Engineer: The target is a cupin domain-containing protein from an Acidimicrobiia bacterium, with this sequence: MPVIRLEEMPEIAQTGPGLDTIIMKKVIGSSKSDPSFTGPDDTSSLSITHVRVWGQLRRTICNESDRVLFIVEGGGVALVGYEPPQGFKSGDFILIPKGTPYECEGDFTYLVINSPAYREGTDFPA

The starting antibody Fv is: VH: EVQLVQSGGGLVQPGRSLRLSCTASGFRFYFARMSWVRQAPGKGLEWVGFIDSKALGGTTEYAASVKGRFTISRDDSKSIAYLQMNSLKTEDTAVYYCTRLLRSLLYWGQGTLVTVSS VL: DVVMTQSPLSLPVTPGEPASISCRSSQSLLLYEGYYSLDWYLQKPGQSPQLLIYLASRRASGVPDRFSGSGSGTDFTLKISRVEAEDVGVYYCMQIDKDYTVTFGPGTKVDIK

Co-folded model of the target and the binder:
């Protein structure tokens, strides 16, 4: 389907220990490698998930995919690898090469773009 | 474990100043928006103001009842939030709580009593 | 400026019986797609407030399942299915707007009768 409508994508909600709330809609990805992906277009070359966050994206590392976070709305603070913390806002891009730990905190909406597509079980605490 | 440990407070005369401190541990303080809430004796909770993280500009906002008299600041190297209270009035008598503010006030300090009386 | 009200302001209860507290806001508390910025806090005698419910319906960690929150738009309810003696205190609803301005309701004092 050439046009994927976000409002038609299933919601996946997660709550972390600090009451962090993460609302995901998986738009593009691989149902073979990510069982929670039920979207209409299935590919292993990349994944795109729309994410709404109130709180913390806890420090995580993925060794398989490069990630880009495109900030749609809101803002927060990111710590990527060992760089100093940086503020981000709507329109910003955050590059997270594979094997680079990162964390964020804020009240924001973003697209996470993985290449290759996200595979379940490849995000580890760092 | 997350802790917010408060200090400062006490008895002061109207028109005087007082500074409250809130020392944070157990989380990355430089990410956090910090807030103050007060409670007059026998009364409900009243928000006082917040200070944002410095990475987001370190901006402050205040309730109308304290704006112009109170200043919130932070020292990220020590993980301390401050409430500077100037031109104190008897109606500022309250227990003052520091808290971490995002979409909820999950973590609260133990409270610090400020009594403003002649 | 969001105005928060609560009903009742005083609620005597008998242990083992249900209790219900209403909160109303002067404007919609909608944040995002059915999620509302409405918290419930309990302040037990002599203690700091503690979070019970956030986003209108989600229990905070360690909060017993006898506490539940519901509501939407401007009308919200906290329910305690079976009140226990340890539930005595003042219950506050609270909202945080998009600019992080905080407003508390006036509080509901829950006492054992």
């Amino acid at each position: 389907m050439p046009v994927i409508r976000l409002e038609e994508m299933p919601e996946i909600a997660q709550t972390g220990p600090g009451l962090d709330t993460i609302i995901m809609k998986k738009v593009i990805g691989s149902s073979k490698s990510d069982p929670s992906f039920t979207g209409p277009d299935d590919t292993s070359s990349l994944s795109i998930t729309h994410v709404r966050v109130w709180g913390q994206l806890r420090r995580t590392i993925c060794n398989e995919s490069d990630r880009v976070l495109f900030i749609v709305e809101g803002g927060g603070v990111a710590l990527v690898g060992y760089e100093p913390p940086q503020g981000f806002k709507s329109g910003d891009f955050i590059l997270i090469p594979k094997g680079t730990p990162y964390e964020c905190e804020g009240d924001f909406t973003y697209l996470v773009i993985n290449s290759p597509a996200y595979r379940e079980g490849t995000d580890f605490p760092a | 474990e997350v802790q917010l440990v408060q200090s400062g407070g006490g008895l002061v005369q109207p028109g005087r100043s007082l500074r409250l401190s809130c020392t944070a541990s157990g989380f990355r303080f430089y990410f956090a928006r910090m807030s103050w809430v007060r409670q007059a004796p026998g009364k409900g909770l009243e928000w006082v103001g917040f200070i944002d993280s410095k990475a987001l500009g370190g901006t402050t906002e205040y309730a109308a009842s304290v704006k112009g008299r109170f200043t919130i600041s932070r020292d990220d190297s020590k993980s301390i939030a401050y409430l500077q209270m100037n031109s104190l009035k008897t109606e500022d008598t309250a227990v003052y709580y520091c808290t971490r503010l995002l979409r909820s006030l999950l973590y609260w300090g133990q409270g610090t009593l400020v009594t403003v009386s002649s | 400026d969001v105005v928060m009200t609560q009903s009742p302001l005083s609620l005597p209860v008998t242990p083992g019986e249900p209790a219900s507290i209403s909160c109303r806001s002067s404007q919609s508390l909608l944040l995002y797609e059915g999620y509302y910025s409405l918290d419930w806090y309990l302040q037990k005698p002599g203690q700091s407030p503690q979070l019970l419910i956030y986003l209108a319906s989600r229990r905070a960690s360690g909060v017993p399942d006898r506490f539940s929150g519901s509501g939407s738009g401007t009308d919200f309810t906290l329910k305690i299915s079976r009140v226990e003696a340890e539930d005595v205190g003042v219950y506050y609803c609270m909202q945080i707007d998009k600019d992080y301005t905080v407003t508390f309701g006036p509080g509901t004092k829950v006492d054992i009768k």

Analyst: All structures and binding effects here are computational inferences, not observations.

Engineer: With heavy (H:) and light (L:) chains each numbered sequentially, what does H:Y30P/L:Y32R do?

Analyst: Predicted binding is much weaker. In the starting design, H:Y30 in CDR-H1 rests against the target's L79 and P85, while L:Y32 in CDR-L1 meets its I23, R52 and W54. The candidate cannot be placed reliably, so its new contacts are unknown. Proline may constrain the loop and arginine may repel the target's R52, but the effects cannot be separated.

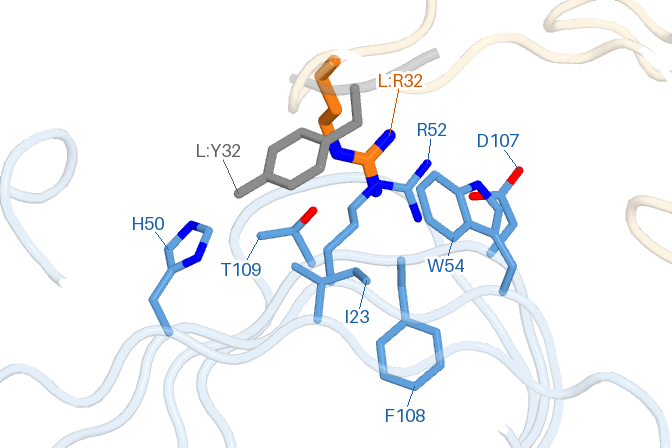
L:Y32R is overlaid on the earlier pose near the target's I23, R52 and W54, with the old side chain gray, the new one orange and target residues blue. Only one of the repeated predictions is pictured each time, with dashes for its possible hydrogen bonds; the description keeps to bonds found in a majority of the models.

Engineer: What about H:F31T/L:Y32R?

Analyst: Predicted affinity is far lower, and the pose is again uncertain. H:F31 in CDR-H1 lies against the target's V77, E103 and E105, and threonine may be too short to cover that surface. With L:Y32R also present, neither change can be singled out.

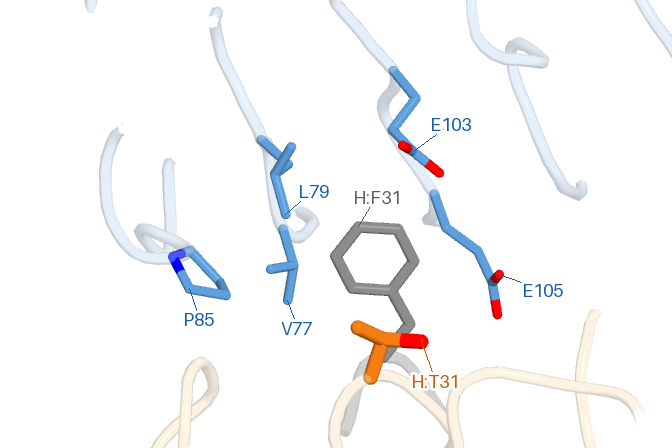
H:F31T is overlaid on the earlier pose near the target's V77, E103 and E105.

Engineer: And H:A55Q/L:Y100V?

Analyst: Computed binding is essentially unchanged, so the starting Fv remains the working design. In CDR-H2, glutamine keeps alanine's contact with the target's V77 and also reaches P85 and Q86. In CDR-L3, valine gives up tyrosine's hydrogen bond and packing with the target's D107. H:Y30 also loses the target's L79. The gains and losses may cancel.

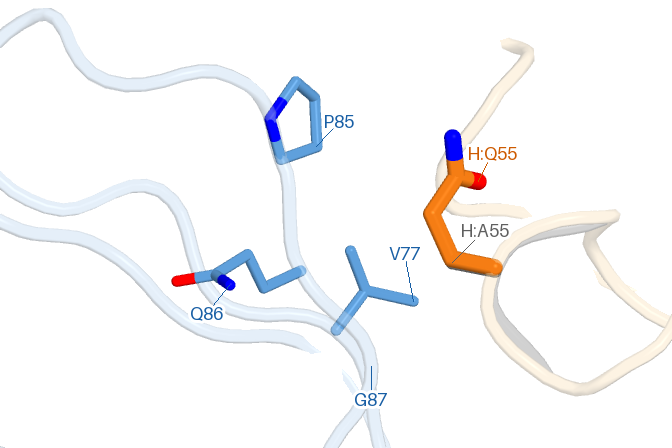
H:A55Q is shown with the target's V77, P85 and Q86.

Engineer: How does H:S53E/L:L31G fare?

Analyst: It is predicted to destabilize the complex greatly. H:S53 only grazes the target's V77, whereas L:L31 sits against its W54. No dependable pose emerges, but glycine would remove that hydrophobic contact, and glutamate would bring negative charge near the target's E105.

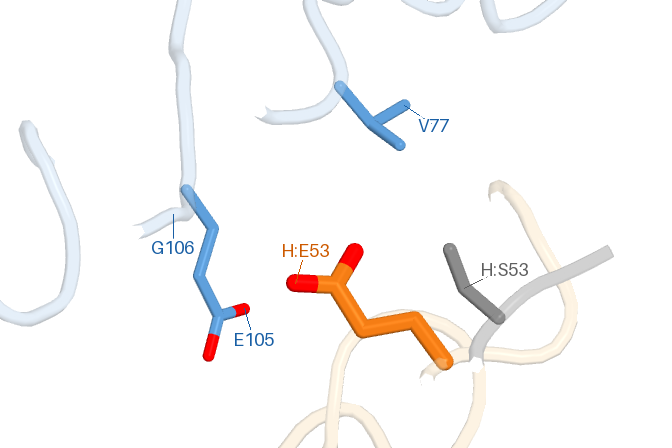
H:S53E is shown with the target's V77, E105 and G106.

Engineer: What happens with H:F31G/L:Y54W?

Analyst: Computed binding goes down sharply, with no trustworthy placement. Glycine removes the ring covering the target's V77, E103 and E105. L:Y54, a framework residue, leans on the target's L19, where tryptophan might be too bulky. Either could be responsible.

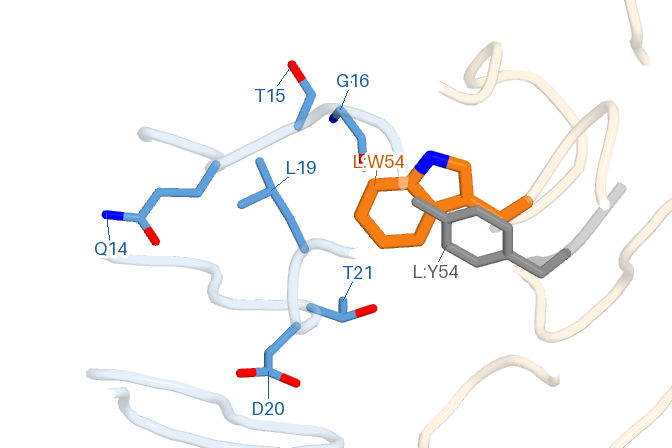
L:Y54W is shown with the target's T15, L19 and T21.

Engineer: And H:D52G/L:Y32D?

Analyst: Predicted binding is weaker, and the geometry is unresolved. H:D52 has no consistent target contact, though glycine could loosen CDR-H2. Aspartate at L:32 might seem suited to the target's R52, but it sacrifices the ring against I23 and W54. Candidates with either charge there lose ground, which suggests packing matters, although each carries another change.

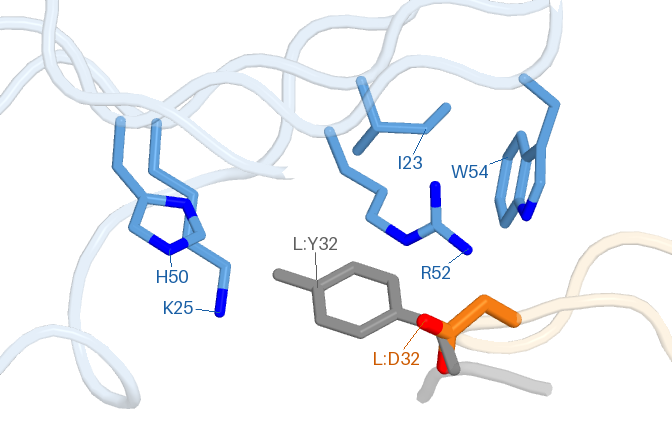
L:Y32D is shown with the target's I23, R52 and W54.

Engineer: What does H:L106V/L:Y35L give?

Analyst: Predicted affinity is much lower. H:L106 in CDR-H3 contacts the target's G18 and L19. L:Y35 in CDR-L1 hydrogen-bonds to the target's E11 and nestles against E11, I23 and W54. The new pose is unreliable, but valine has less reach and leucine cannot make that side-chain hydrogen bond, so both may contribute.

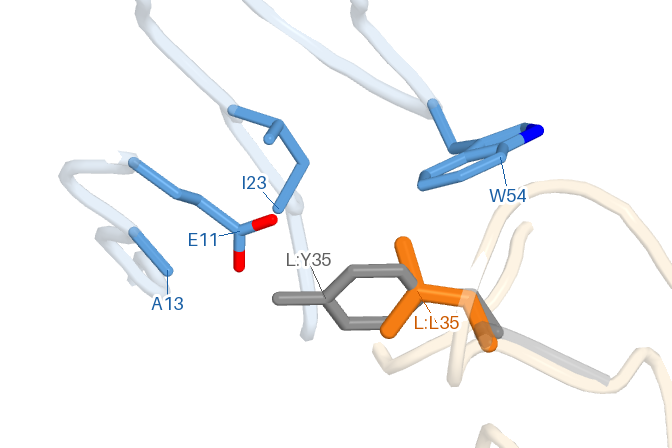
L:Y35L is overlaid on the earlier pose near the target's E11, I23 and W54.

Engineer: What about L:R58I/L:Y100F?

Analyst: Predicted binding is stronger, and this becomes the working design. At L:58 in CDR-L2, a hydrogen bond to the target's T15 gives way to packing against it. L:F100 loses the hydrogen bond to the target's D107 and only brushes it. Elsewhere, L:Y54 gains a hydrogen bond to the target's T21 and L:L55 reaches W54, while L:Y32 loses I23. The light chain may settle more favorably, but neither change earns the credit alone.

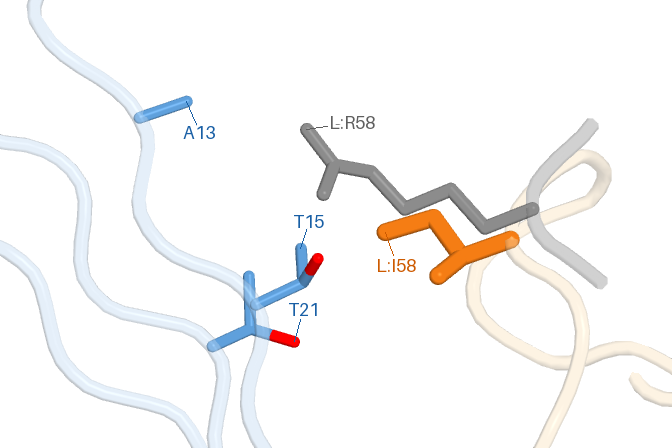
L:R58I is shown with the target's A13, T15 and T21.

Engineer: From there, how does H:F31G/L:S61N do?

Analyst: Computed binding goes down steeply, leaving no credible pose. H:F31 now covers the target's V77, A78, E103 and E105, while L:S61 in CDR-L2 only skims its P17 and G18. Glycine at H:31 has accompanied large predicted losses with different partners, which points toward a need for a substantial side chain without proving it.

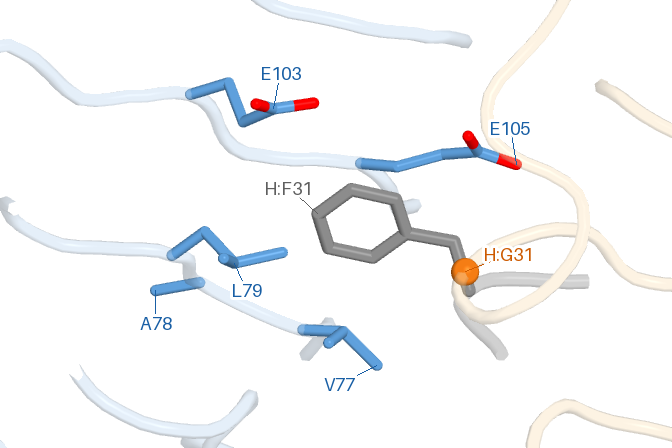
H:F31G is shown with the target's V77, A78, E103 and E105.

Engineer: And H:S53M/H:R100T?

Analyst: The pair is predicted to destabilize the complex severely. H:R100 in CDR-H3 forms a salt bridge with the target's E105, which threonine cannot replace. Methionine might also crowd the target's V77, which serine just grazes. With the placement uncertain, both explanations remain inferences.

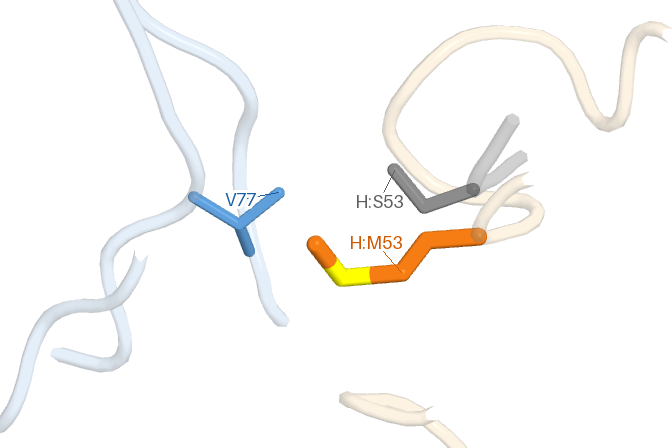
H:S53M is shown with the target's V77.

Engineer: What comes of H:L106Y/L:Y54D?

Analyst: Predicted affinity is far lower, and no pose is convincing. Both original residues touch the target's L19. H:L106 also meets G18, and L:Y54 hydrogen-bonds to the target's T21 and G18 backbone. Aspartate would put charge beside a hydrophobic patch, while tyrosine may fit leucine's space poorly.

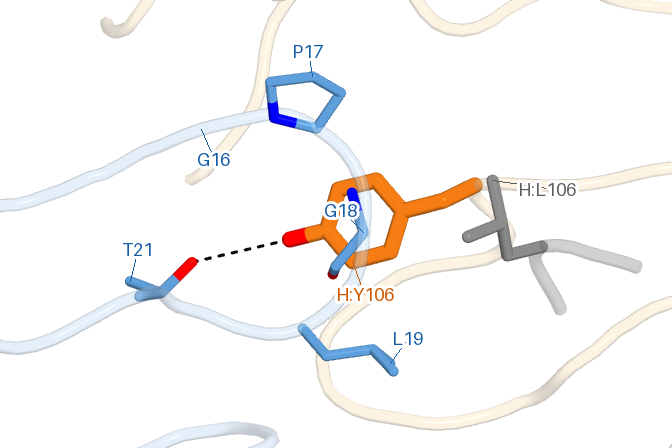
H:L106Y is shown with the target's G18, L19 and T21.

Engineer: What does H:F31M do alone?

Analyst: Computed binding goes up, and the change is kept. Methionine retains the target's V77 and E103, exchanging A78 and E105 for L79 and C104. H:A55 gains the target's P85, L:Y32 regains I23 and L:F100 settles against D107, although L:Y54 loses its hydrogen bond to T21. A long, flexible, nonpolar side chain plausibly fits better than a rigid ring, while supplying bulk that threonine and glycine lack.

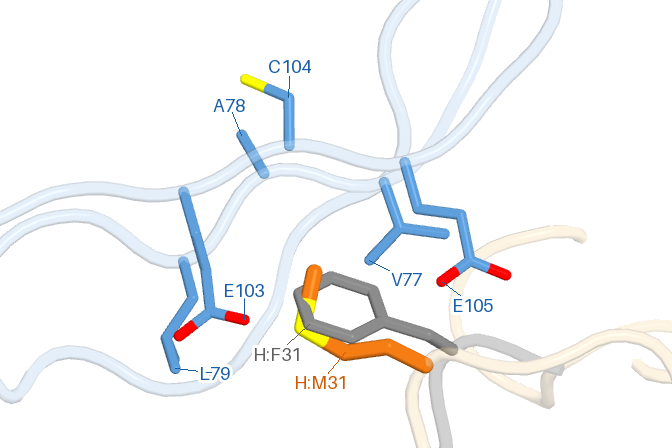
H:F31M is shown with the target's V77, L79, E103 and C104.

Engineer: How about H:Y30I/H:L102K?

Analyst: Predicted affinity is higher, so both changes join the working design. Isoleucine preserves tyrosine's contact with the target's P85. In CDR-H3, lysine keeps leucine's contact with the target's E105 and adds a salt bridge to D20 and a hydrogen bond to the G18 backbone. H:M31 also reaches the target's P85, while L:Y35 loses packing against E11. Positive charge suits this acidic patch, though lysine's contribution is not isolated.

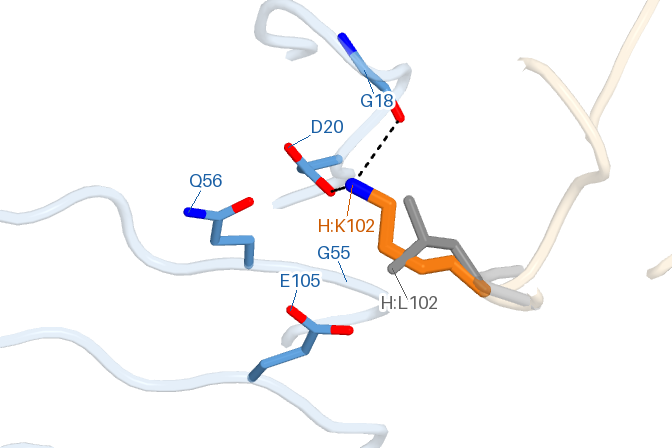
H:L102K is shown with the target's G18, D20 and E105.

Engineer: And L:Y54F?

Analyst: Predicted binding stays about level, and tyrosine is retained. Phenylalanine loses the hydrogen bond that L:Y54 now makes to the target's T15 but still lies against T15 and L19. The hydroxyl therefore seems dispensable.

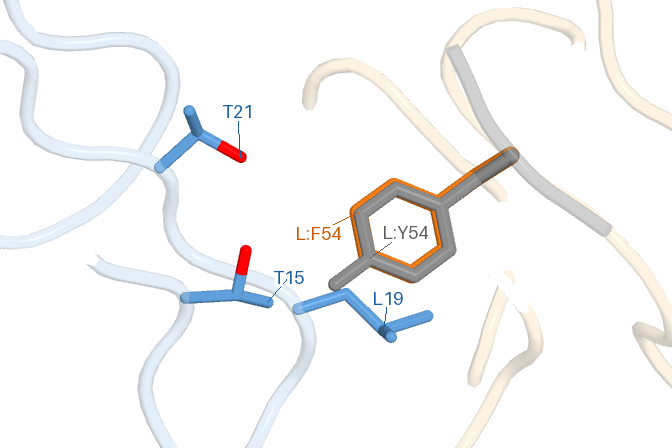
L:Y54F is shown with the target's T15, L19 and T21.

Engineer: Which design is best overall?

Analyst: The one carrying H:Y30I/H:F31M/H:L102K/L:R58I/L:Y100F. Its predicted binding is much stronger than the starting design's, and its interface is modelled with confidence. Its sequence is: VH: EVQLVQSGGGLVQPGRSLRLSCTASGFRFIMARMSWVRQAPGKGLEWVGFIDSKALGGTTEYAASVKGRFTISRDDSKSIAYLQMNSLKTEDTAVYYCTRLKRSLLYWGQGTLVTVSS VL: DVVMTQSPLSLPVTPGEPASISCRSSQSLLLYEGYYSLDWYLQKPGQSPQLLIYLASIRASGVPDRFSGSGSGTDFTLKISRVEAEDVGVYYCMQIDKDFTVTFGPGTKVDIK

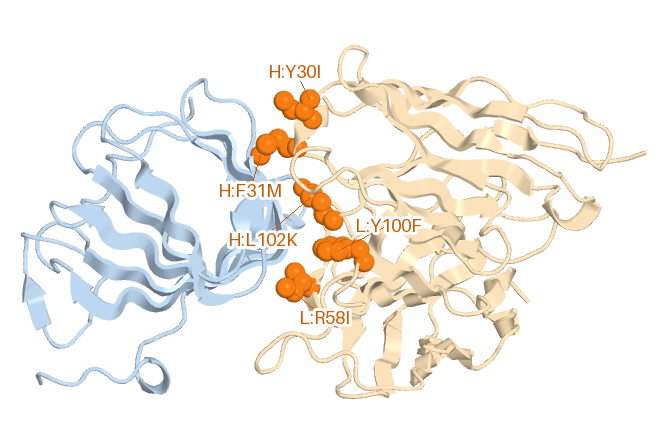
The whole final complex is shown with the target pale blue, the binder pale orange and side chains that differ from the start as orange spheres.

Engineer: What does this target want from a binder?

Analyst: The predictions favor positive side chains facing its acidic residues: H:R28 with E103, H:R100 with E105, H:K102 with D20 and H:R103 with D107.

They also favor well-fitted hydrophobic cover. H:I30, H:M31, H:A55 and H:L56 share the target's patch around V77, L79 and P85, with the clearest evidence for methionine at H:31. L:L31, L:Y32, L:Y35 and L:L55 gather around the target's W54, and L:Y35 also hydrogen-bonds to E11. H:L106, L:L51 and a tyrosine or phenylalanine at L:54 cover the target's L19. Hydroxyls at L:54 and L:100 appear optional.

The predictions discourage very small residues at H:31 or L:31, proline at H:30, charge at L:32 or L:54, larger residues at H:53, resizing H:L106, and losing H:R100 or L:Y35. These cautions all come from paired changes, so each is tentative for any single position.